The target is a GAF domain-containing protein.

Target sequence: MNQLLLESAAGLFEESENNISLLSNASAFVKAYVEDLNWAGFYLFENNHLILGPFQGLPACVKIEVGKGVCGTSFKEEKTLNVADVHQFDGHIACDSNSNSELVIPLIKNGVKIGVFDIDSPIHNRFDLETEQFLTEISKLILKYYQI

Starting minibinder sequence: VRKLTKMEALAERITAEFRANGGRLPLSDVEAAALLDAFRIYVRTYGRDSERSRKVIEARRLILRRLRR

Co-folded model of the target and the binder:
Amino acid sequence: MNQLLLESAAGLFEESENNISLLSNASAFVKAYVEDLNWAGFYLFENNHLILGPFQGLPACVKIEVGKGVCGTSFKEEKTLNVADVHQFDGHIACDSNSNSELVIPLIKNGVKIGVFDIDSPIHNRFDLETEQFLTEISKLILKYYQI
Amino acid sequence: VRKLTKMEALAERITAEFRANGGRLPLSDVEAAALLDAFRIYVRTYGRDSERSRKVIEARRLILRRLRR
């Protein structure tokens, strides 16, 4: 696990002014320093849907139904989903046709379901155990500074 | 005494480790890039003459000097 990278992220996130700046720089940090990603960003729960939040990458779907696709399923089940091949995932929503693998981490703070942290790669099986663990630690740092 | 921000504390520790290891701090390319970018942003936020920037400027200088060798 990249301890210095995590500490760099923590220092950056602490300087955030609000949730938008926090998630914007979290997306930029992950996209810049984790190799072989085509998308990193957030879907935030509002009005019974997951709505596109801050991200880095090509334009994406604006609204995802709870329980649909990798993001909607991760949010509903409150479980991290590590999908080695998105084209084998039943109900996959192809918002970015370049994606071949995807990691979705649900964001829950003090019982409040905020949304999901969604990371895509054009490489199959990109999110090995070490990468998933690192991004999980990043999600914990995000939640530390996220304001409900 | 003012509590250091996480970036200041990180910079202070990096400086201490760099000097304790004879100018050798093993950094991967991505770790160095992330540190230098974070330090640059921090200094831009507070200004080069701010007390908050002092430790960060020192750590950044040491990393940059090390990479040139």

Every structure described here, and every gain, loss or lack of change, is a computed estimate rather than a measurement.

## Round 1: Positions 6 and 42

What does K6Y+Y42D do to the starting design, our first template?

Prediction: The pair is expected to hurt badly. In binder helix 1, Y6 keeps the lysine's backbone hydrogen bond to target E14 and rests on target E7, A10 and G11. In helix 2, a ring lying against target E15 gives way to a negative charge beside it. Repulsion there could explain the loss, despite a new salt bridge from binder R52 to that glutamate.

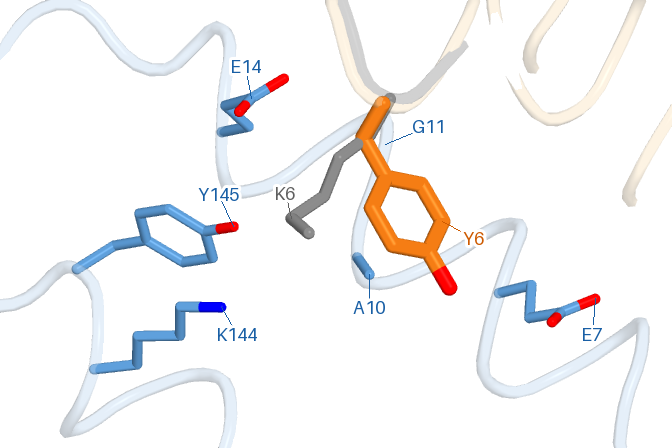
K6Y, with the old side chain gray, the new one orange, and target residues including E7, A10, G11 and E14 blue. Dashes in these pictures mark polar contacts in a single prediction; the text follows the consensus of the predictions, so the two can differ.

## Round 2: Positions 7 and 10

What happens when M7N+L10T makes helix 1 more polar?

Prediction: Binding is expected to stay about the same, so the template stands. Both residues keep their partners and add hydrogen bonds, N7 to the backbone of target G11 and T10 to target E7. These bonds may just offset the lost hydrophobic surface.

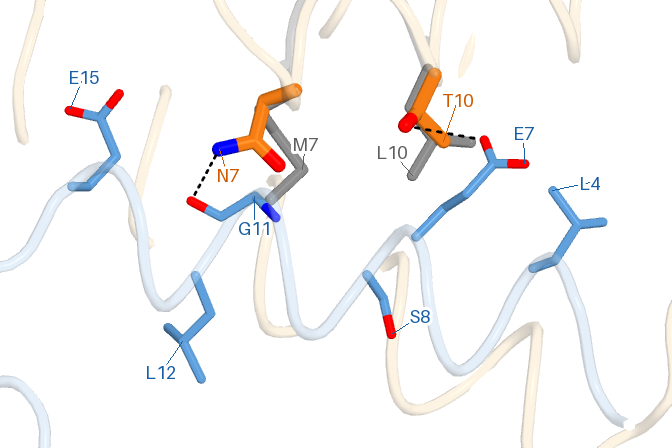
M7N+L10T with target E7, S8, G11 and L12.

## Round 3: Positions 7 and 37

How does M7Y+D37K fare?

Prediction: This variant is predicted to bind far more weakly. In the template, M7 lies over target G11, while D37 in helix 2 hydrogen bonds to target Y33. The variant cannot be placed reliably, so its contacts are unknown. A rigid ring may fit poorly over the glycine, or lysine may fail to replace the aspartate's bond.

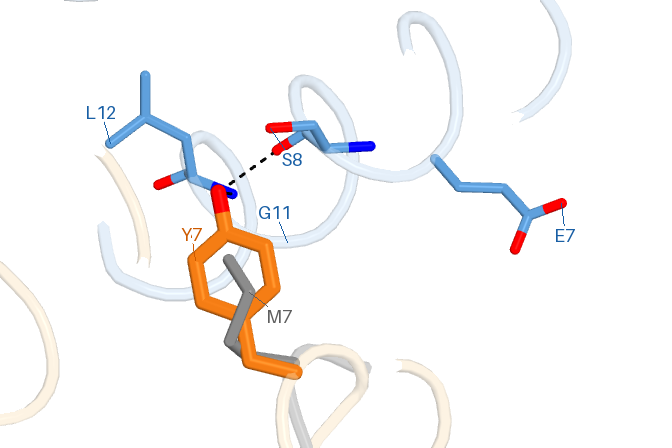
M7Y with target E7, S8, G11 and L12.

## Round 4: Positions 10 and 37

What about two hydrophobic replacements, L10I+D37L?

Prediction: Together they are predicted to destabilize the complex. I10 still leans on target E7, but L37 only grazes target Y33 and cannot hydrogen bond to it as aspartate does. That missing bond is the likelier cause.

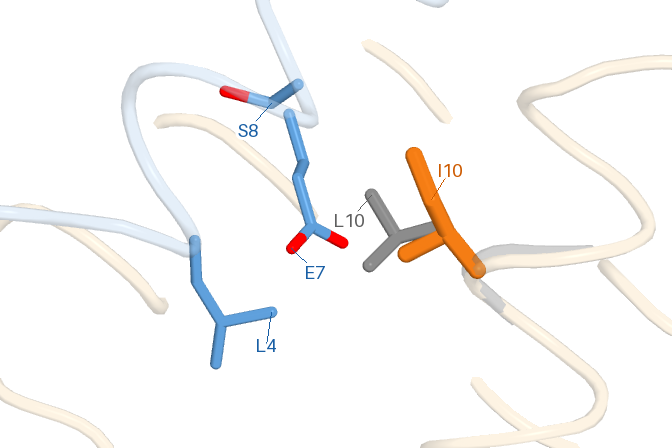
L10I near target L4, E7 and S8.

## Round 5: Positions 10 and 46

What comes of the smaller side chains in L10S+Y46N?

Prediction: The design is predicted to bind more weakly. S10 hardly reaches target E7, and N46 in helix 2 gives up the tyrosine's hydrogen bond and close fit with target E15. Both seem too short, and new contacts from binder I41 and R52 apparently do not compensate.

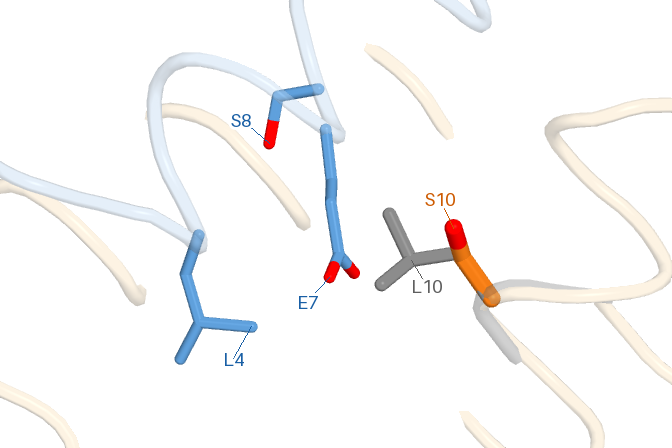
L10S alongside target L4, E7 and S8.

## Round 6: Positions 6 and 46

Where does K6Y+Y46F leave the complex?

Prediction: Its predicted stability is essentially unchanged, and neither mutation is kept. Y6 makes the same contacts as in round 1, which points to Y42D as the problem there. F46 loses the hydrogen bond to target E15 but stays against it, suggesting that the hydroxyl is dispensable in this pairing.

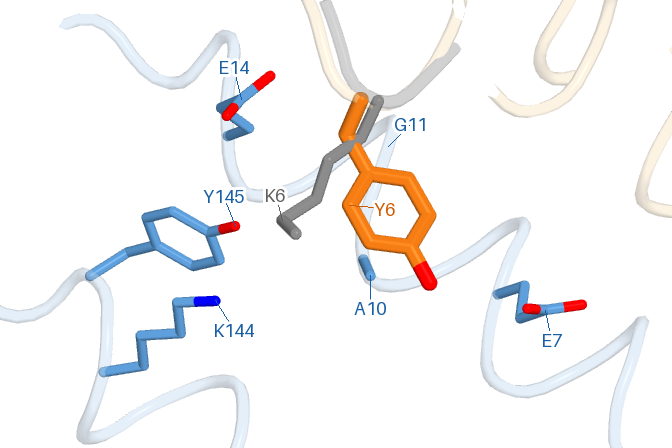
K6Y among target E7, A10, G11 and E14.

## Round 7: Positions 31 and 46

How does helix 2 respond to E31Y+Y46R?

Prediction: The mutations are predicted to destabilize the complex severely. Template E31 touches target L4, and Y46 holds target E15. Arginine might seem a natural partner for that glutamate, but no dependable bound arrangement emerges, so contacts cannot tell us which mutation is responsible.

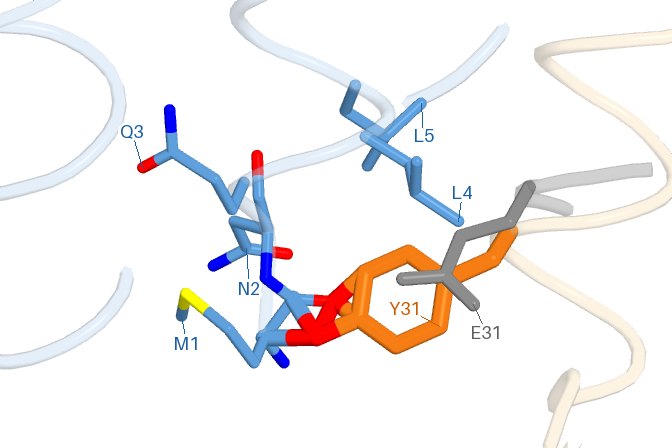
E31Y beside target residues M1 through L5.

## Round 8: Positions 10 and 33

What is the effect of L10E+A33L?

Prediction: It is expected to hurt a great deal. The variant's placement is uncertain, but glutamate at position 10 would put a negative charge where leucine meets target E7. In helix 2, A33 only brushes target Y33, and a larger residue there might also disturb the fit.

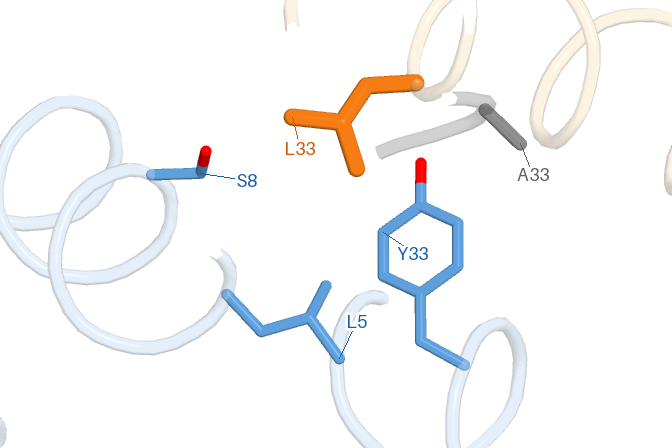
A33L with target L5, S8 and Y33.

## Round 9: Positions 41 and 53

What does I41M+S53I do at two positions without a consistent target contact?

Prediction: The variant is predicted to bind more weakly. M41 in helix 2 now reaches target L12 and E15, while I53 in helix 3 still has no regular partner. The contacts do not explain this loss.

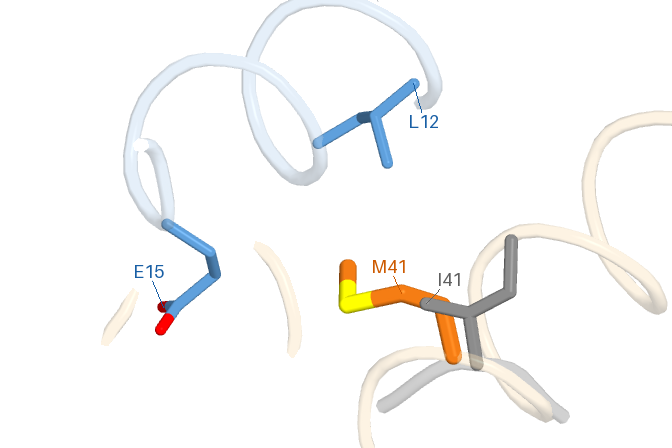
I41M next to target L12 and E15.

## Round 10: Positions 7 and 35

How does M7K+L35S compare with the template?

Prediction: It is predicted to destabilize the complex greatly. Lysine brings a charge to where methionine covers target G11, and serine replaces a helix 2 leucine that skims target S8. Burying that charge or loosening the binder's own packing could be costly, though without a trustworthy bound structure both are guesses.

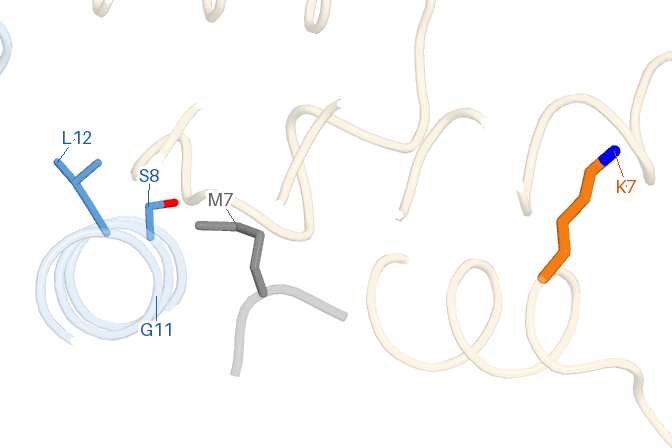
M7K laid onto the earlier design's pose, with target S8, G11 and L12.

## Round 11: Positions 6 and 7

What follows from changing two neighbors with K6Q+M7E?

Prediction: This design is predicted to bind much more weakly. Q6 preserves the contacts with target A10 and E14 and removes a positive charge near target K144. The new glutamate still sits on target G11. With the partners so little changed, the suspect is the cost of pulling a charged group out of water against a glycine.

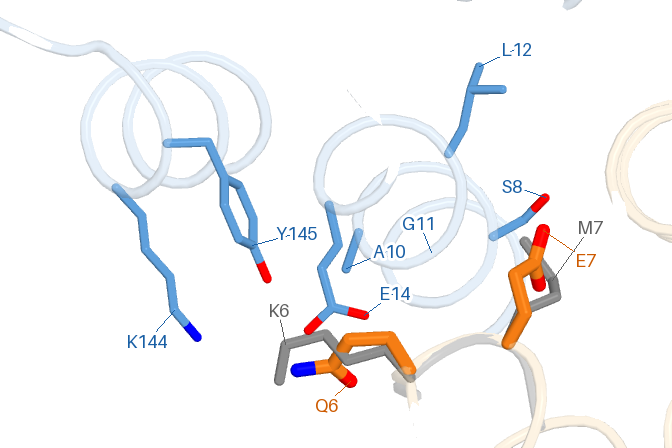
K6Q+M7E with target A10, G11, E14 and K144.

## Round 12: Positions 5 and 35

How does T5S+L35Y turn out?

Prediction: These mutations are expected to hurt considerably. Binder position 5, in a loop, stays at the fringe of target E14 and E15. Y35 goes beyond the leucine's faint contact, pressing on target L4 and S8 and hydrogen bonding to the backbone of L4. Those contacts look favorable and leave the drop unexplained.

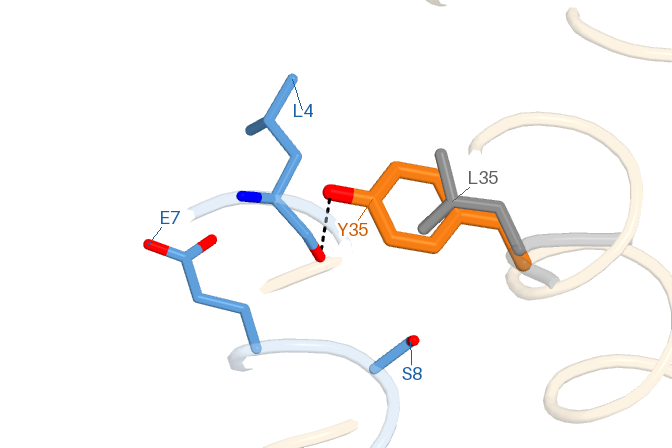
L35Y near target L4, E7 and S8.

## Round 13: Positions 45 and 46

What does T45R+Y46H do in helix 2?

Prediction: The pair is predicted to stabilize the complex, and this variant becomes the template. Whereas T45 has no lasting target contact, R45 forms salt bridges with target E15 and E17 and hydrogen bonds to the backbone of E15. H46 retains a hydrogen bond to the same glutamate. Elsewhere, binder E31 gains a hydrogen bond to target N2, and binder I41 meets target L12.

A long, positive side chain suits this acidic patch and plausibly drives the gain, although neither mutation is tested alone.

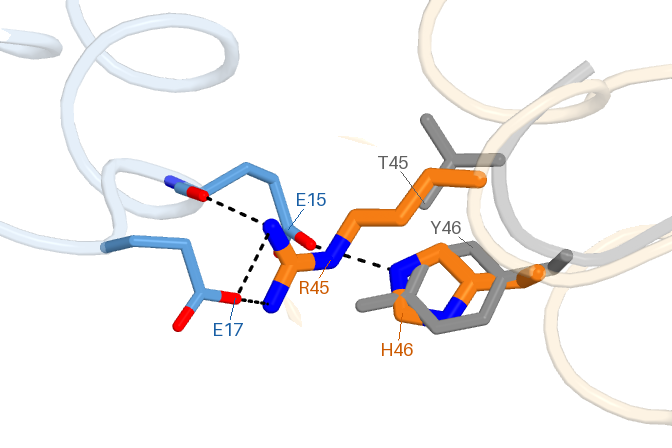
T45R+Y46H with target E15 and E17.

## Round 14: Positions 13 and 38

How does the new template take R13S+A38V?

Prediction: The result is predicted to bind more tightly, so both mutations join the template. In helix 1, S13 gives up the arginine's salt bridge to target E7. In helix 2, where alanine scarcely reaches target S8, V38 nestles against both S8 and L12. Binder L10 also picks up target S8.

Valine's extra methyl groups may fill a gap and outweigh the lost salt bridge, but the two effects cannot be separated.

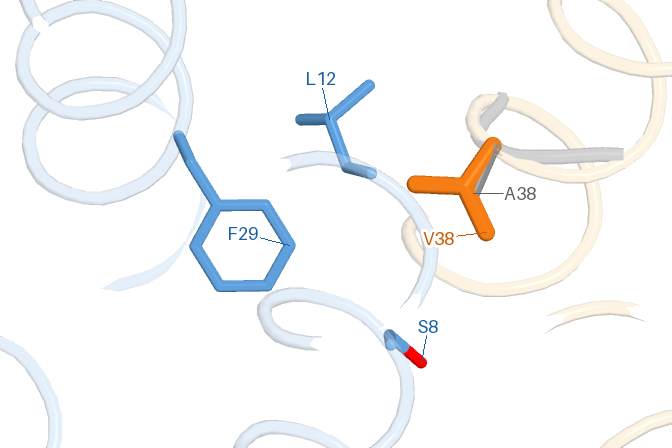
A38V among target S8, L12 and F29.

## Round 15: Positions 6 and 30

What do the larger side chains of K6W+V30L bring?

Prediction: They are expected to hurt, and the template stays as it is. W6 covers target E7, A10 and G11 and adds a hydrogen bond to the backbone of E7. However, position 30 in helix 2 shifts from target Y33 to target E35, and binder L10 loses target S8. The lost packing may cost more than tryptophan offers.

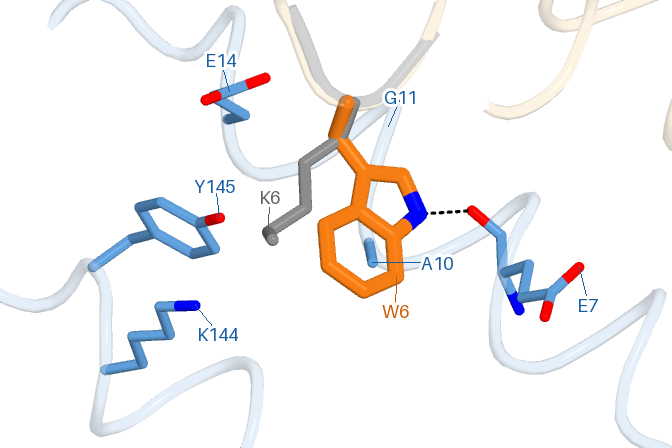
K6W with target E7, A10, G11 and E14.

## Round 16: Positions 12 and 24

What changes with E12A+R24Y?

Prediction: The pair is expected to neither help nor hurt, and it is not adopted. Binder position 12 in helix 1 and position 24 in a loop have no persistent target contact before or after, which fits a neutral result.

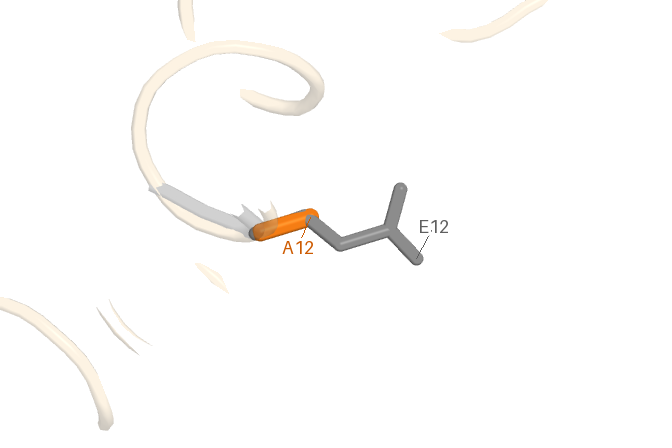
E12A, with no target residue close enough to be drawn.

## What the target wants

The best design is the round 14 template, which carries R13S+A38V+T45R+Y46H and is predicted to bind far more tightly than the start.

Final sequence: VRKLTKMEALAESITAEFRANGGRLPLSDVEAAALLDVFRIYVRRHGRDSERSRKVIEARRLILRRLRR

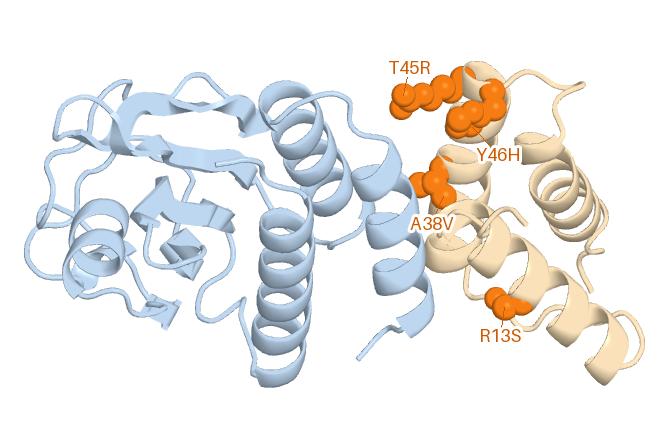
The final complex, with the target pale blue, the binder pale orange, and side chains that differ from the start as orange spheres.

The predictions favor a binder that meets the target's acidic E15 and E17 with arginine at position 45, supported by rings at 42 and 46. Along the target helix, they favor moderately sized hydrophobic residues: binder V38 and I41 on target L12, M7 over target G11, and L10 on target E7 and S8. Uncharged hydrogen bonding residues, N7 and T10, are tolerated together.

Around target Y33, the favored design keeps the compact V30 and A34 and the hydrogen bond from D37. Binder E31 holds target N2 and L4, while position 6 supplies a backbone hydrogen bond to target E14 that survives every substitution tried.

Since mutations come in pairs, the warnings are inferences. The predictions disfavor acidic residues facing target E7 or E15, a charge or bulky ring over target G11, and replacing binder D37 or L35. They also caution against choosing larger side chains simply because they touch more of the target.